Nanobody mutations against a Corynebacterium molybdopterin dinucleotide-binding domain-containing protein

Target sequence, possibly one domain of the protein: MGLLSRARQLLGLGHTPLVDFPDRFEPLDVDKLEVHTAKLSPDTEEKMVIVTTSAAALDRIAAGGAVQLRREGERDVTFVPVEREAVPVLDPKLGWIIPITPATAKELAELPKGPGEHELSALHLGLIVE

Starting nanobody (VHH) sequence: QVQLVESGGGLAQAGGSLRLSCAASGRTSSINVMAWFRQPPGKEREFVAAGTWSGGSTYYADSVKGRFTISRDNAKNTVYLQMNSLKPEDTAVYYCAAATGWISTESEEYDYWGQGTQVTVSS

Here is the predicted structure of the unmutated complex.
């Protein structure tokens, strides 16, 4: 969080630091990449984003750099390191932008190896490893 | 059912400032994302800025970064757009929109819309 963001919060302007799309990122072609949306529970219209990909892609994301997953026929999914929790962003040119804190990256690094479904601490984010 | 009402539009000179408000009412508990779009004369509606009620996220169109700031007052169920350093190309009808889950720059991803407020920036 930069000094300007702290000053704005103190003045009551009430904005959170922007998740900037990174100038540099690791592009990674993957053979598994799907993004689905699902309700958080049957009783709400609130939804979450679920990313399906390979364990190798998650190892790259857990390393803490910016990683853009690519698969032909699918929207790009760019994982972006951030200092504070944020929701995903869908942009027509960039595809999905998924913010990942250091805590979430550590969470990813500690997941069991192999296939599985994971509900992450990140806001509105789920993960399926195939 | 959610109702969104914009206010604060009007006439400004280039270099000036305006603050737009969007008051939300009704069943707002499922709403997480509030966004601003605008429609310039003769052009398609375009994304301006978005934020969350939780305060965890903001996202801005490149054309407004550094000049516009989205903020919120959760006690009033109101989101604001502070517009500084206004340019004639900021002239548009500004719309408030609301959704669940994630921020999107696509208008089709928003379920609730206000009626719009005119902003006119003279040179």
């Amino acid at each position: 969080m930069g000094l300007l963001s702290r000053a704005r919060q103190l003045l009551g302007l009430g904005h959170t630091p922007l998740v900037d799309f990174p100038d540099r990122f690791e592009p990674l072609d993957v053979d598994k990449l799907e993004v689905h949306t699902a309700k958080l529970s049957p009783d709400t219209e609130e939804k979450m984003v679920i990313v399906t990909t390979s364990a190798a892609a998650l190892d790259r994301i857990a390393a803490g750099g910016a990683v853009q997953l690519r698969r032909e026929g699918e929207r790009d999914v760019t994982f972006v390191p951030v200092e504070r929790e944020a929701v995903p962003v869908l942009d027509p040119k960039l595809g999905w932008i998924i913010p990942i804190t250091p805590a979430t990256a550590k969470e990813l690094a500690e997941l069991p190896k192999g296939p599985g479904e994971h509900e992450l601490s990140a806001l509105h984010l789920g993960l399926i490893v195939e | 059912q959610v109702q969104l009402v914009e206010s604060g539009g009007g006439l400004a000179q280039a270099g000036g400032s305006l603050r737009l408000s969007c008051a939300a009412s009704g069943r707002t508990s499922s709403i997480n994302v509030m966004a601003w779009f605008r429609q310039p004369p003769g052009k398609e509606r375009e994304f301006v800025a978005a934020g969350t009620w939780s305060g965890g996220s903001t996202y801005y169109a490149d054309s407004v970064k550094g000049r516009f700031t989205i903020s919120r007052d959760n006690a009033k169920n109101t989101v604001y757009l502070q517009m500084n350093s206004l340019k004639p190309e900021d002239t548009a009808v500004y719309y408030c929109a609301a959704a669940t889950g994630w921020i999107s720059t696509e208008s089709e991803e928003y379920d609730y819309w206000g009626q719009g407020t005119q902003v006119t920036v003279s040179s």

The site centers on a target loop running from Ala86 to Pro92. The nanobody's CDR3 pairs with its backbone through Ile103 and Thr105, while Trp102 rests against target Thr37, Lys47, Val49, Pro88 and Trp96. From CDR2, Ser57 and Tyr59 hydrogen-bond to the same loop. Numbering is sequential along each chain and follows no antibody scheme.

All structures and binding effects here are computed, not measured in a laboratory. Each variant is made from the baseline, the best design so far, and compared with it.

T105I, in CDR3, makes predicted binding much weaker. Thr105 shares a backbone hydrogen bond with target Leu90, and with isoleucine the nanobody has no reliable placement. Isoleucine could make the same backbone bond, so its bulk or missing hydroxyl may be responsible.

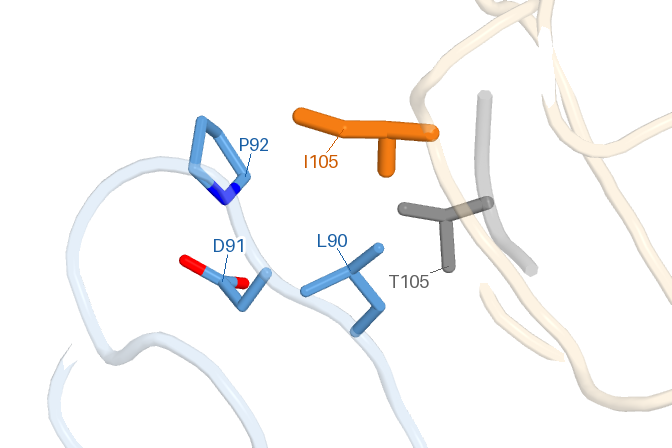
T105I beside target Leu90, Asp91 and Pro92, with the old side chain gray, the new one orange and the target's residues blue. In every panel, a dashed line is a polar contact in that particular model; the text counts only contacts that most of the models share.

With S57V, in CDR2, computed binding goes down sharply. Ser57 touches target Ala86 and hydrogen-bonds to the Val87 backbone. Valine's side chain cannot make that bond, a plausible cause, although the new complex is too uncertain to inspect.

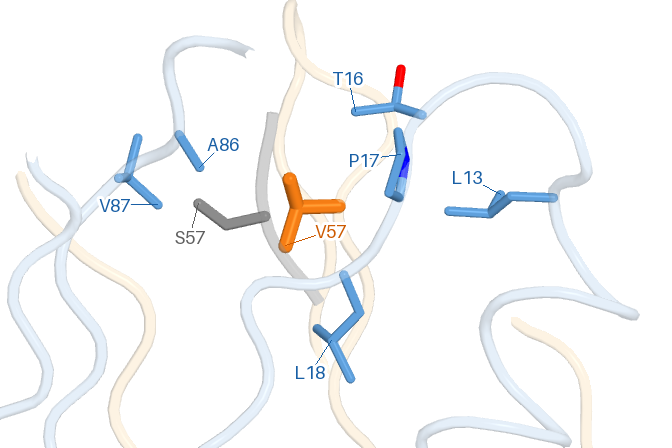
S57V with target Pro17, Leu18, Ala86 and Val87.

S57N outperforms the baseline in silico. Asparagine keeps the contact with target Ala86 and the bond to the Val87 backbone, and also reaches Val19. Its amide appears to add reach while preserving the polar interaction. S57N joins the baseline.

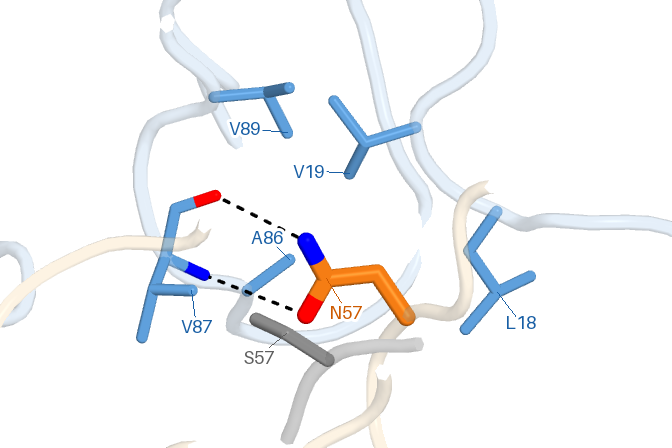
S57N with target Val19, Ala86 and Val87.

W102F, in CDR3, is predicted to be helpful. Phenylalanine retains tryptophan's contacts with target Thr37, Val49, Pro88 and Trp96, and exchanges Lys47 for Leu90. Nanobody Thr58 also gains a backbone hydrogen bond with target Pro17. The smaller ring may settle more easily into this largely nonpolar patch. The baseline now carries S57N and W102F.

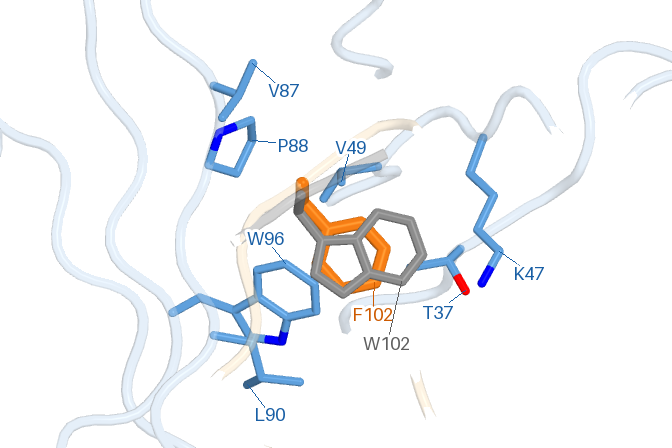
W102F among target Thr37, Lys47, Val49, Pro88, Leu90 and Trp96.

I103V, in CDR3, is far inferior by the score. Valine keeps the backbone bonds to target Pro88 and Leu90 and the contact with Val89 but, one carbon smaller, loses Val87. The nanobody shifts, parting its Thr52 from target Val87 and its Asn57 from target Val19 and Ala86. In this setting, new contacts such as a salt bridge from nanobody Asp111 to target Lys47 seem insufficient to compensate.

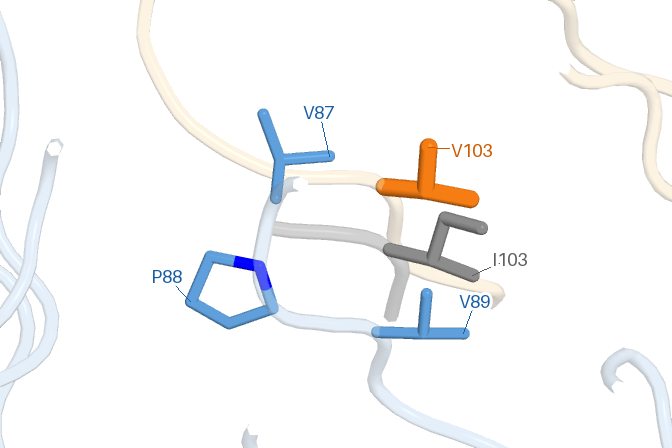
I103V beside target Val87, Pro88 and Val89.

N57L lowers computed binding by a wide margin. Leucine is close to asparagine in size, but it loses the hydrogen bond to target Val87 and only grazes the surface. The nanobody moves, and its Thr58 loses the bond to target Pro17. Together with S57V, this suggests that position 57 needs a hydrogen-bonding side chain.

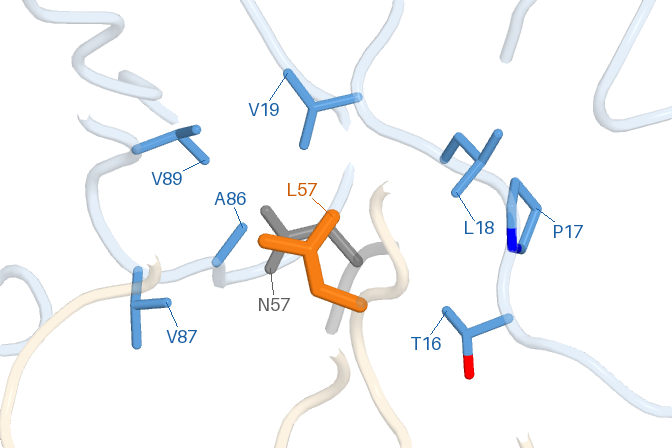
N57L with target Leu18, Val19, Ala86, Val87 and Val89.

T105R is predicted to be very harmful. Arginine keeps the backbone bond to target Leu90, turns a contact with Asp91 into a salt bridge and touches Pro92. Meanwhile, nanobody Glu106 loses target Pro92, and nanobody Lys65 loses its salt bridge to target Asp20. As with isoleucine, a side chain larger than threonine may be hard to accommodate, even when it finds a complementary charge.

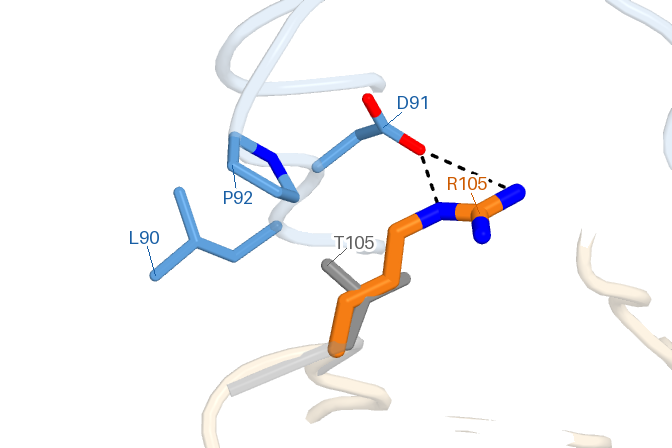
T105R beside target Leu90, Asp91 and Pro92.

S104M, in CDR3, underperforms heavily in silico. Serine and methionine alike only brush target Leu90. Target Asp91 loses its contact and hydrogen bond with nanobody Tyr59 and bonds to nanobody Thr105 instead. These modest changes do not clearly explain so large a drop.

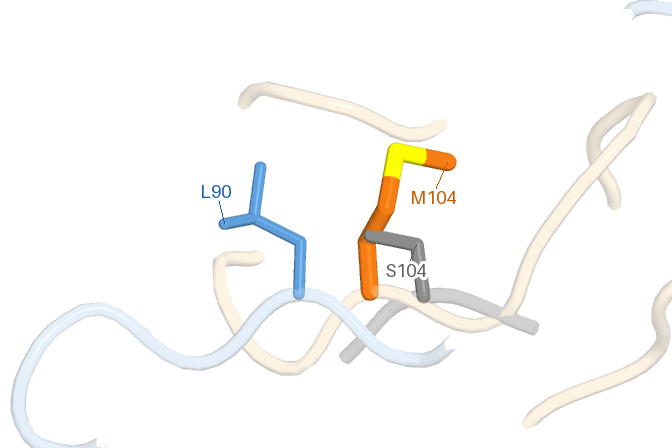
S104M next to target Leu90.

With G55V, in CDR2, predicted binding is weaker. Glycine's backbone hydrogen bond to target Arg84 gives way to a valine contact with target Glu85, and nanobody Tyr59 no longer rests against target Asp91. Glycine may allow a loop shape that a branched residue disfavors.

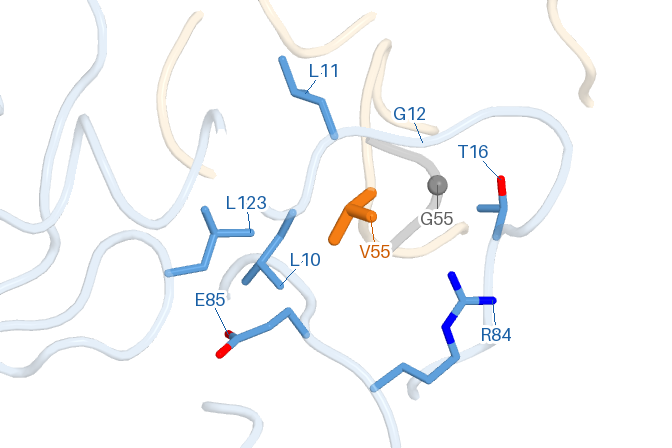
G55V with target Arg84 and Glu85.

Y112H, at the end of CDR3, is predicted to be harmless, with no gain either. Tyrosine only skims target Glu45 and histidine makes no lasting contact, consistent with a peripheral position. The baseline keeps tyrosine.

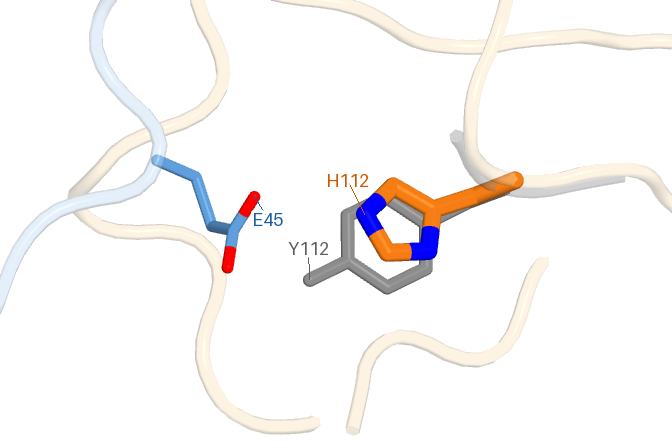
Y112H with target Glu45.

G101Q, in CDR3, leaves computed binding about level. Glycine has only glancing contacts, whereas glutamine reaches target His124. The nanobody shifts, gaining contacts with target Leu18, Lys47 and Leu90 while losing others with Thr16, Pro17 and Val19. The gains and losses may cancel, and the mutation is not kept.

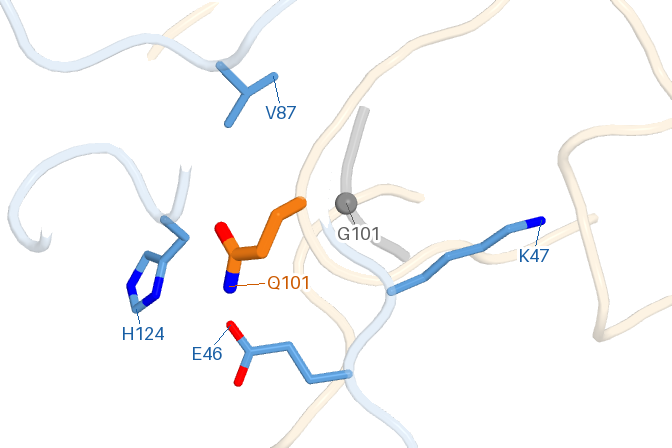
G101Q among target Glu46, Lys47, Val87 and His124.

Y59I in CDR2 and T100Q in CDR3 are together inferior by the score. Tyr59 lies against target Val89 and Ile97 and hydrogen-bonds to Asp91, while isoleucine merely grazes target Val19. Gln100 still touches target Glu46 but lacks threonine's bonds to the target backbone at Glu45 and Lys47. The nanobody also shifts. Both mutations remove hydrogen bonds, so neither can be singled out.

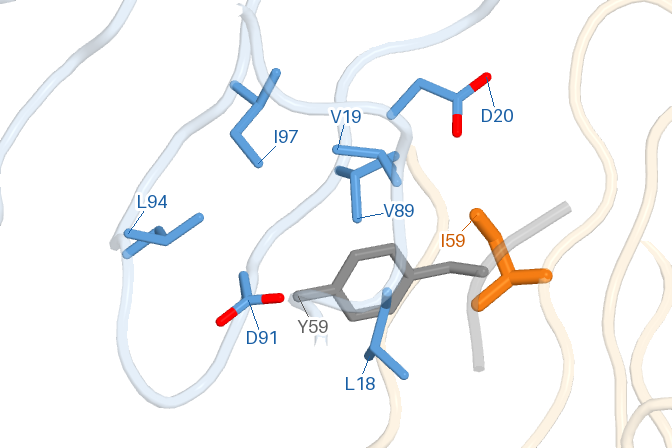
Y59I with target Val19, Val89, Asp91 and Ile97.

Pairing N57F with F102Y makes predicted binding far weaker. Phe57 touches target Val19, Ala86 and Val89 but makes no bond to Val87. Tyr102 keeps most of phenylalanine's contacts, losing target Leu90, and the bond from nanobody Thr58 to target Pro17 disappears. The result fits the other nonpolar replacements at 57, but the effect of F102Y alone is unknown.

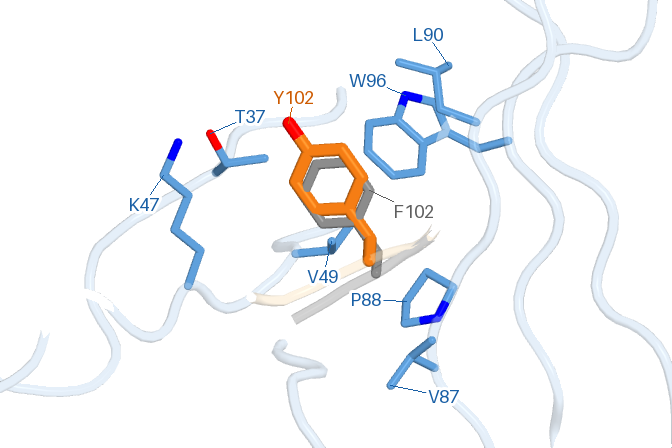
F102Y among target Thr37, Val49, Pro88, Leu90 and Trp96.

E106D with E109A, both in CDR3, sends computed binding down. Glu106 rests on target Pro92 and Glu109 lightly touches target Lys47, while neither shorter replacement holds a contact. Nanobody Thr58 also loses target Thr16 and Pro17. Reach may matter at either mutated position or at both.

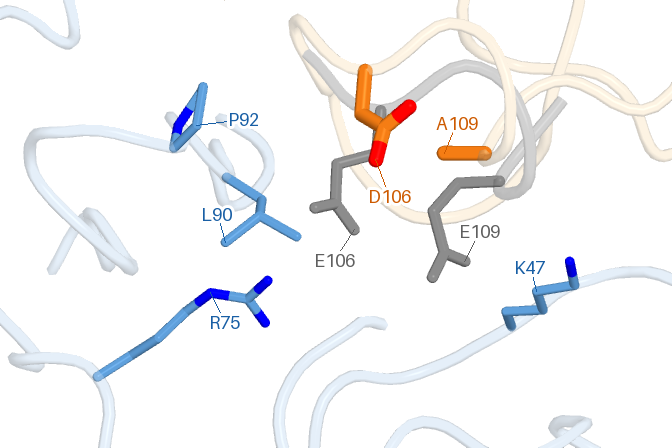
E106D and E109A with target Lys47, Arg75, Leu90 and Pro92.

The variant with Y59V and I103F greatly underperforms in silico. It gives no dependable bound arrangement, so its contacts are unknown. Valine cannot replace tyrosine's hydrogen bond to target Asp91, and phenylalanine might crowd the backbone pairing with target Pro88 and Leu90. Either could contribute.

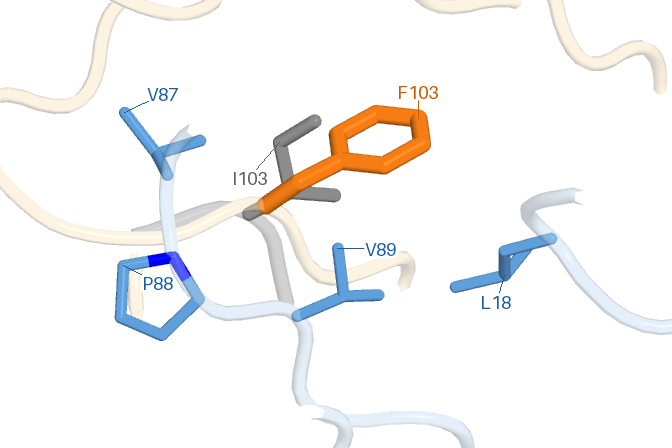
I103F with target Leu18, Val87, Pro88 and Val89.

Combining G101Y with I103V makes predicted binding much stronger. Where glycine scarcely met the target, Tyr101 lies against target Glu46, Met48 and His124. Val103 loses target Val87 but keeps Val89 and both backbone bonds. The nanobody shifts, giving up CDR2 contacts with target Val19, Ala86 and Val87, while its Ser30 gains a hydrogen bond to target Glu46 and its Asn57 one to the target's Glu85 backbone.

I103V alone is predicted to be very harmful on this same baseline, so Tyr101 makes the difference between the two variants, perhaps by anchoring the shifted arrangement with its broad ring. Whether tyrosine needs Val103 is untested. Both mutations enter the baseline.

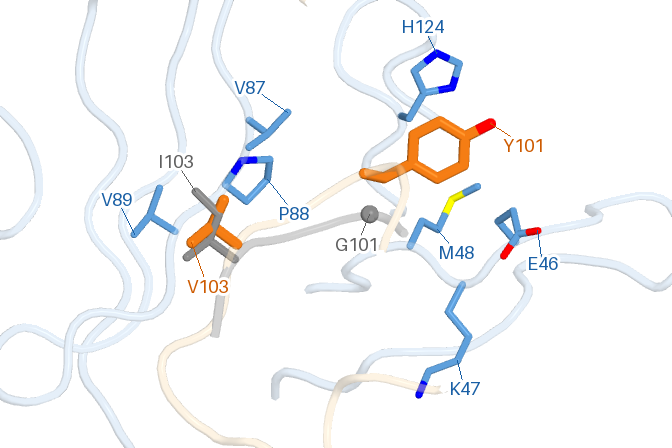
G101Y and I103V with target Glu46, Met48, Val87, Val89 and His124.

Y101V with Y112D is far inferior by the score. Val101 touches target Lys47, Met48, Val49 and His124 but loses Glu46. Nanobody Ser30 also loses its bond to that glutamate, and nanobody Phe102 and Glu109 lose interactions with target Lys47. Position 112 has no stable contact before or after, which points toward the missing ring at 101, though an effect of the added charge cannot be excluded.

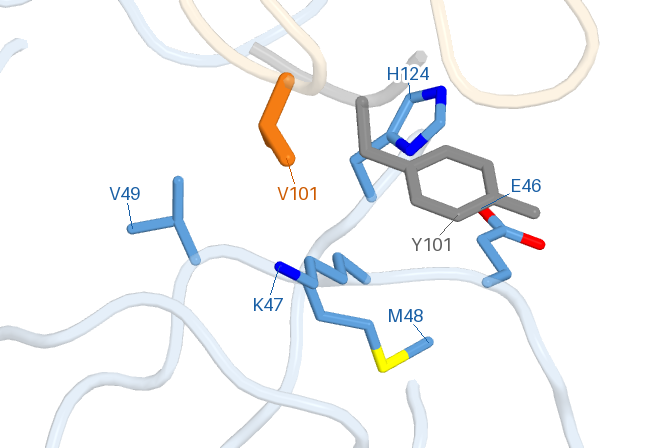
Y101V among target Glu46, Lys47, Met48, Val49 and His124.

The best design overall carries S57N, G101Y, W102F and I103V. Its predicted binding is much stronger than that of the starting nanobody, and its interface is modelled with confidence.

Final sequence: QVQLVESGGGLAQAGGSLRLSCAASGRTSSINVMAWFRQPPGKEREFVAAGTWSGGNTYYADSVKGRFTISRDNAKNTVYLQMNSLKPEDTAVYYCAAATYFVSTESEEYDYWGQGTQVTVSS

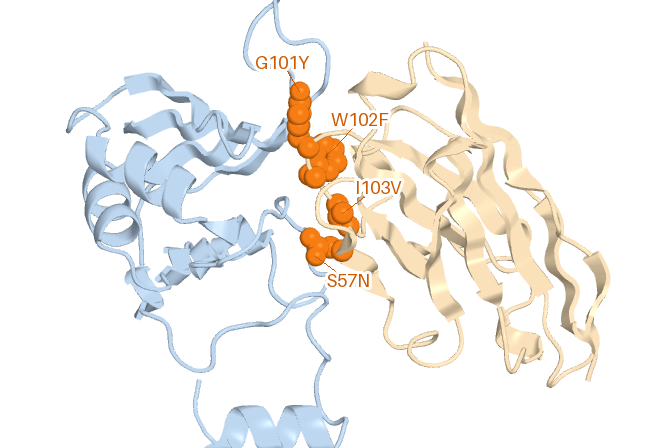
The final complex, with the target pale blue, the nanobody pale orange and the side chains that differ from the start as orange spheres.

Against this target, the predictions favor a CDR3 whose backbone pairs with target Pro88 and Leu90 through positions 103 and 105, next to two aromatic residues. Tyrosine at 101 covers target Glu46, Met48 and His124, and phenylalanine at 102 fits the patch around target Val49, Pro88 and Trp96. Position 103 suits a branched aliphatic residue, with valine favored only alongside Tyr101, and positions 104 and 105 do best with their small serine and threonine.

Around this core, the predictions favor a compact hydrogen-bonding residue at 57, with asparagine the best of those tried, and glycine at 55. Nanobody Tyr59, Thr100, Glu106 and Glu109 appear worth keeping, though the evidence comes from paired mutations. In the final model, Glu106 and Asp111 form salt bridges with target Arg75 and Lys47, respectively. The changes to avoid are nonpolar residues at 57, added bulk at 104 or 105, and probably loss of the ring at 101.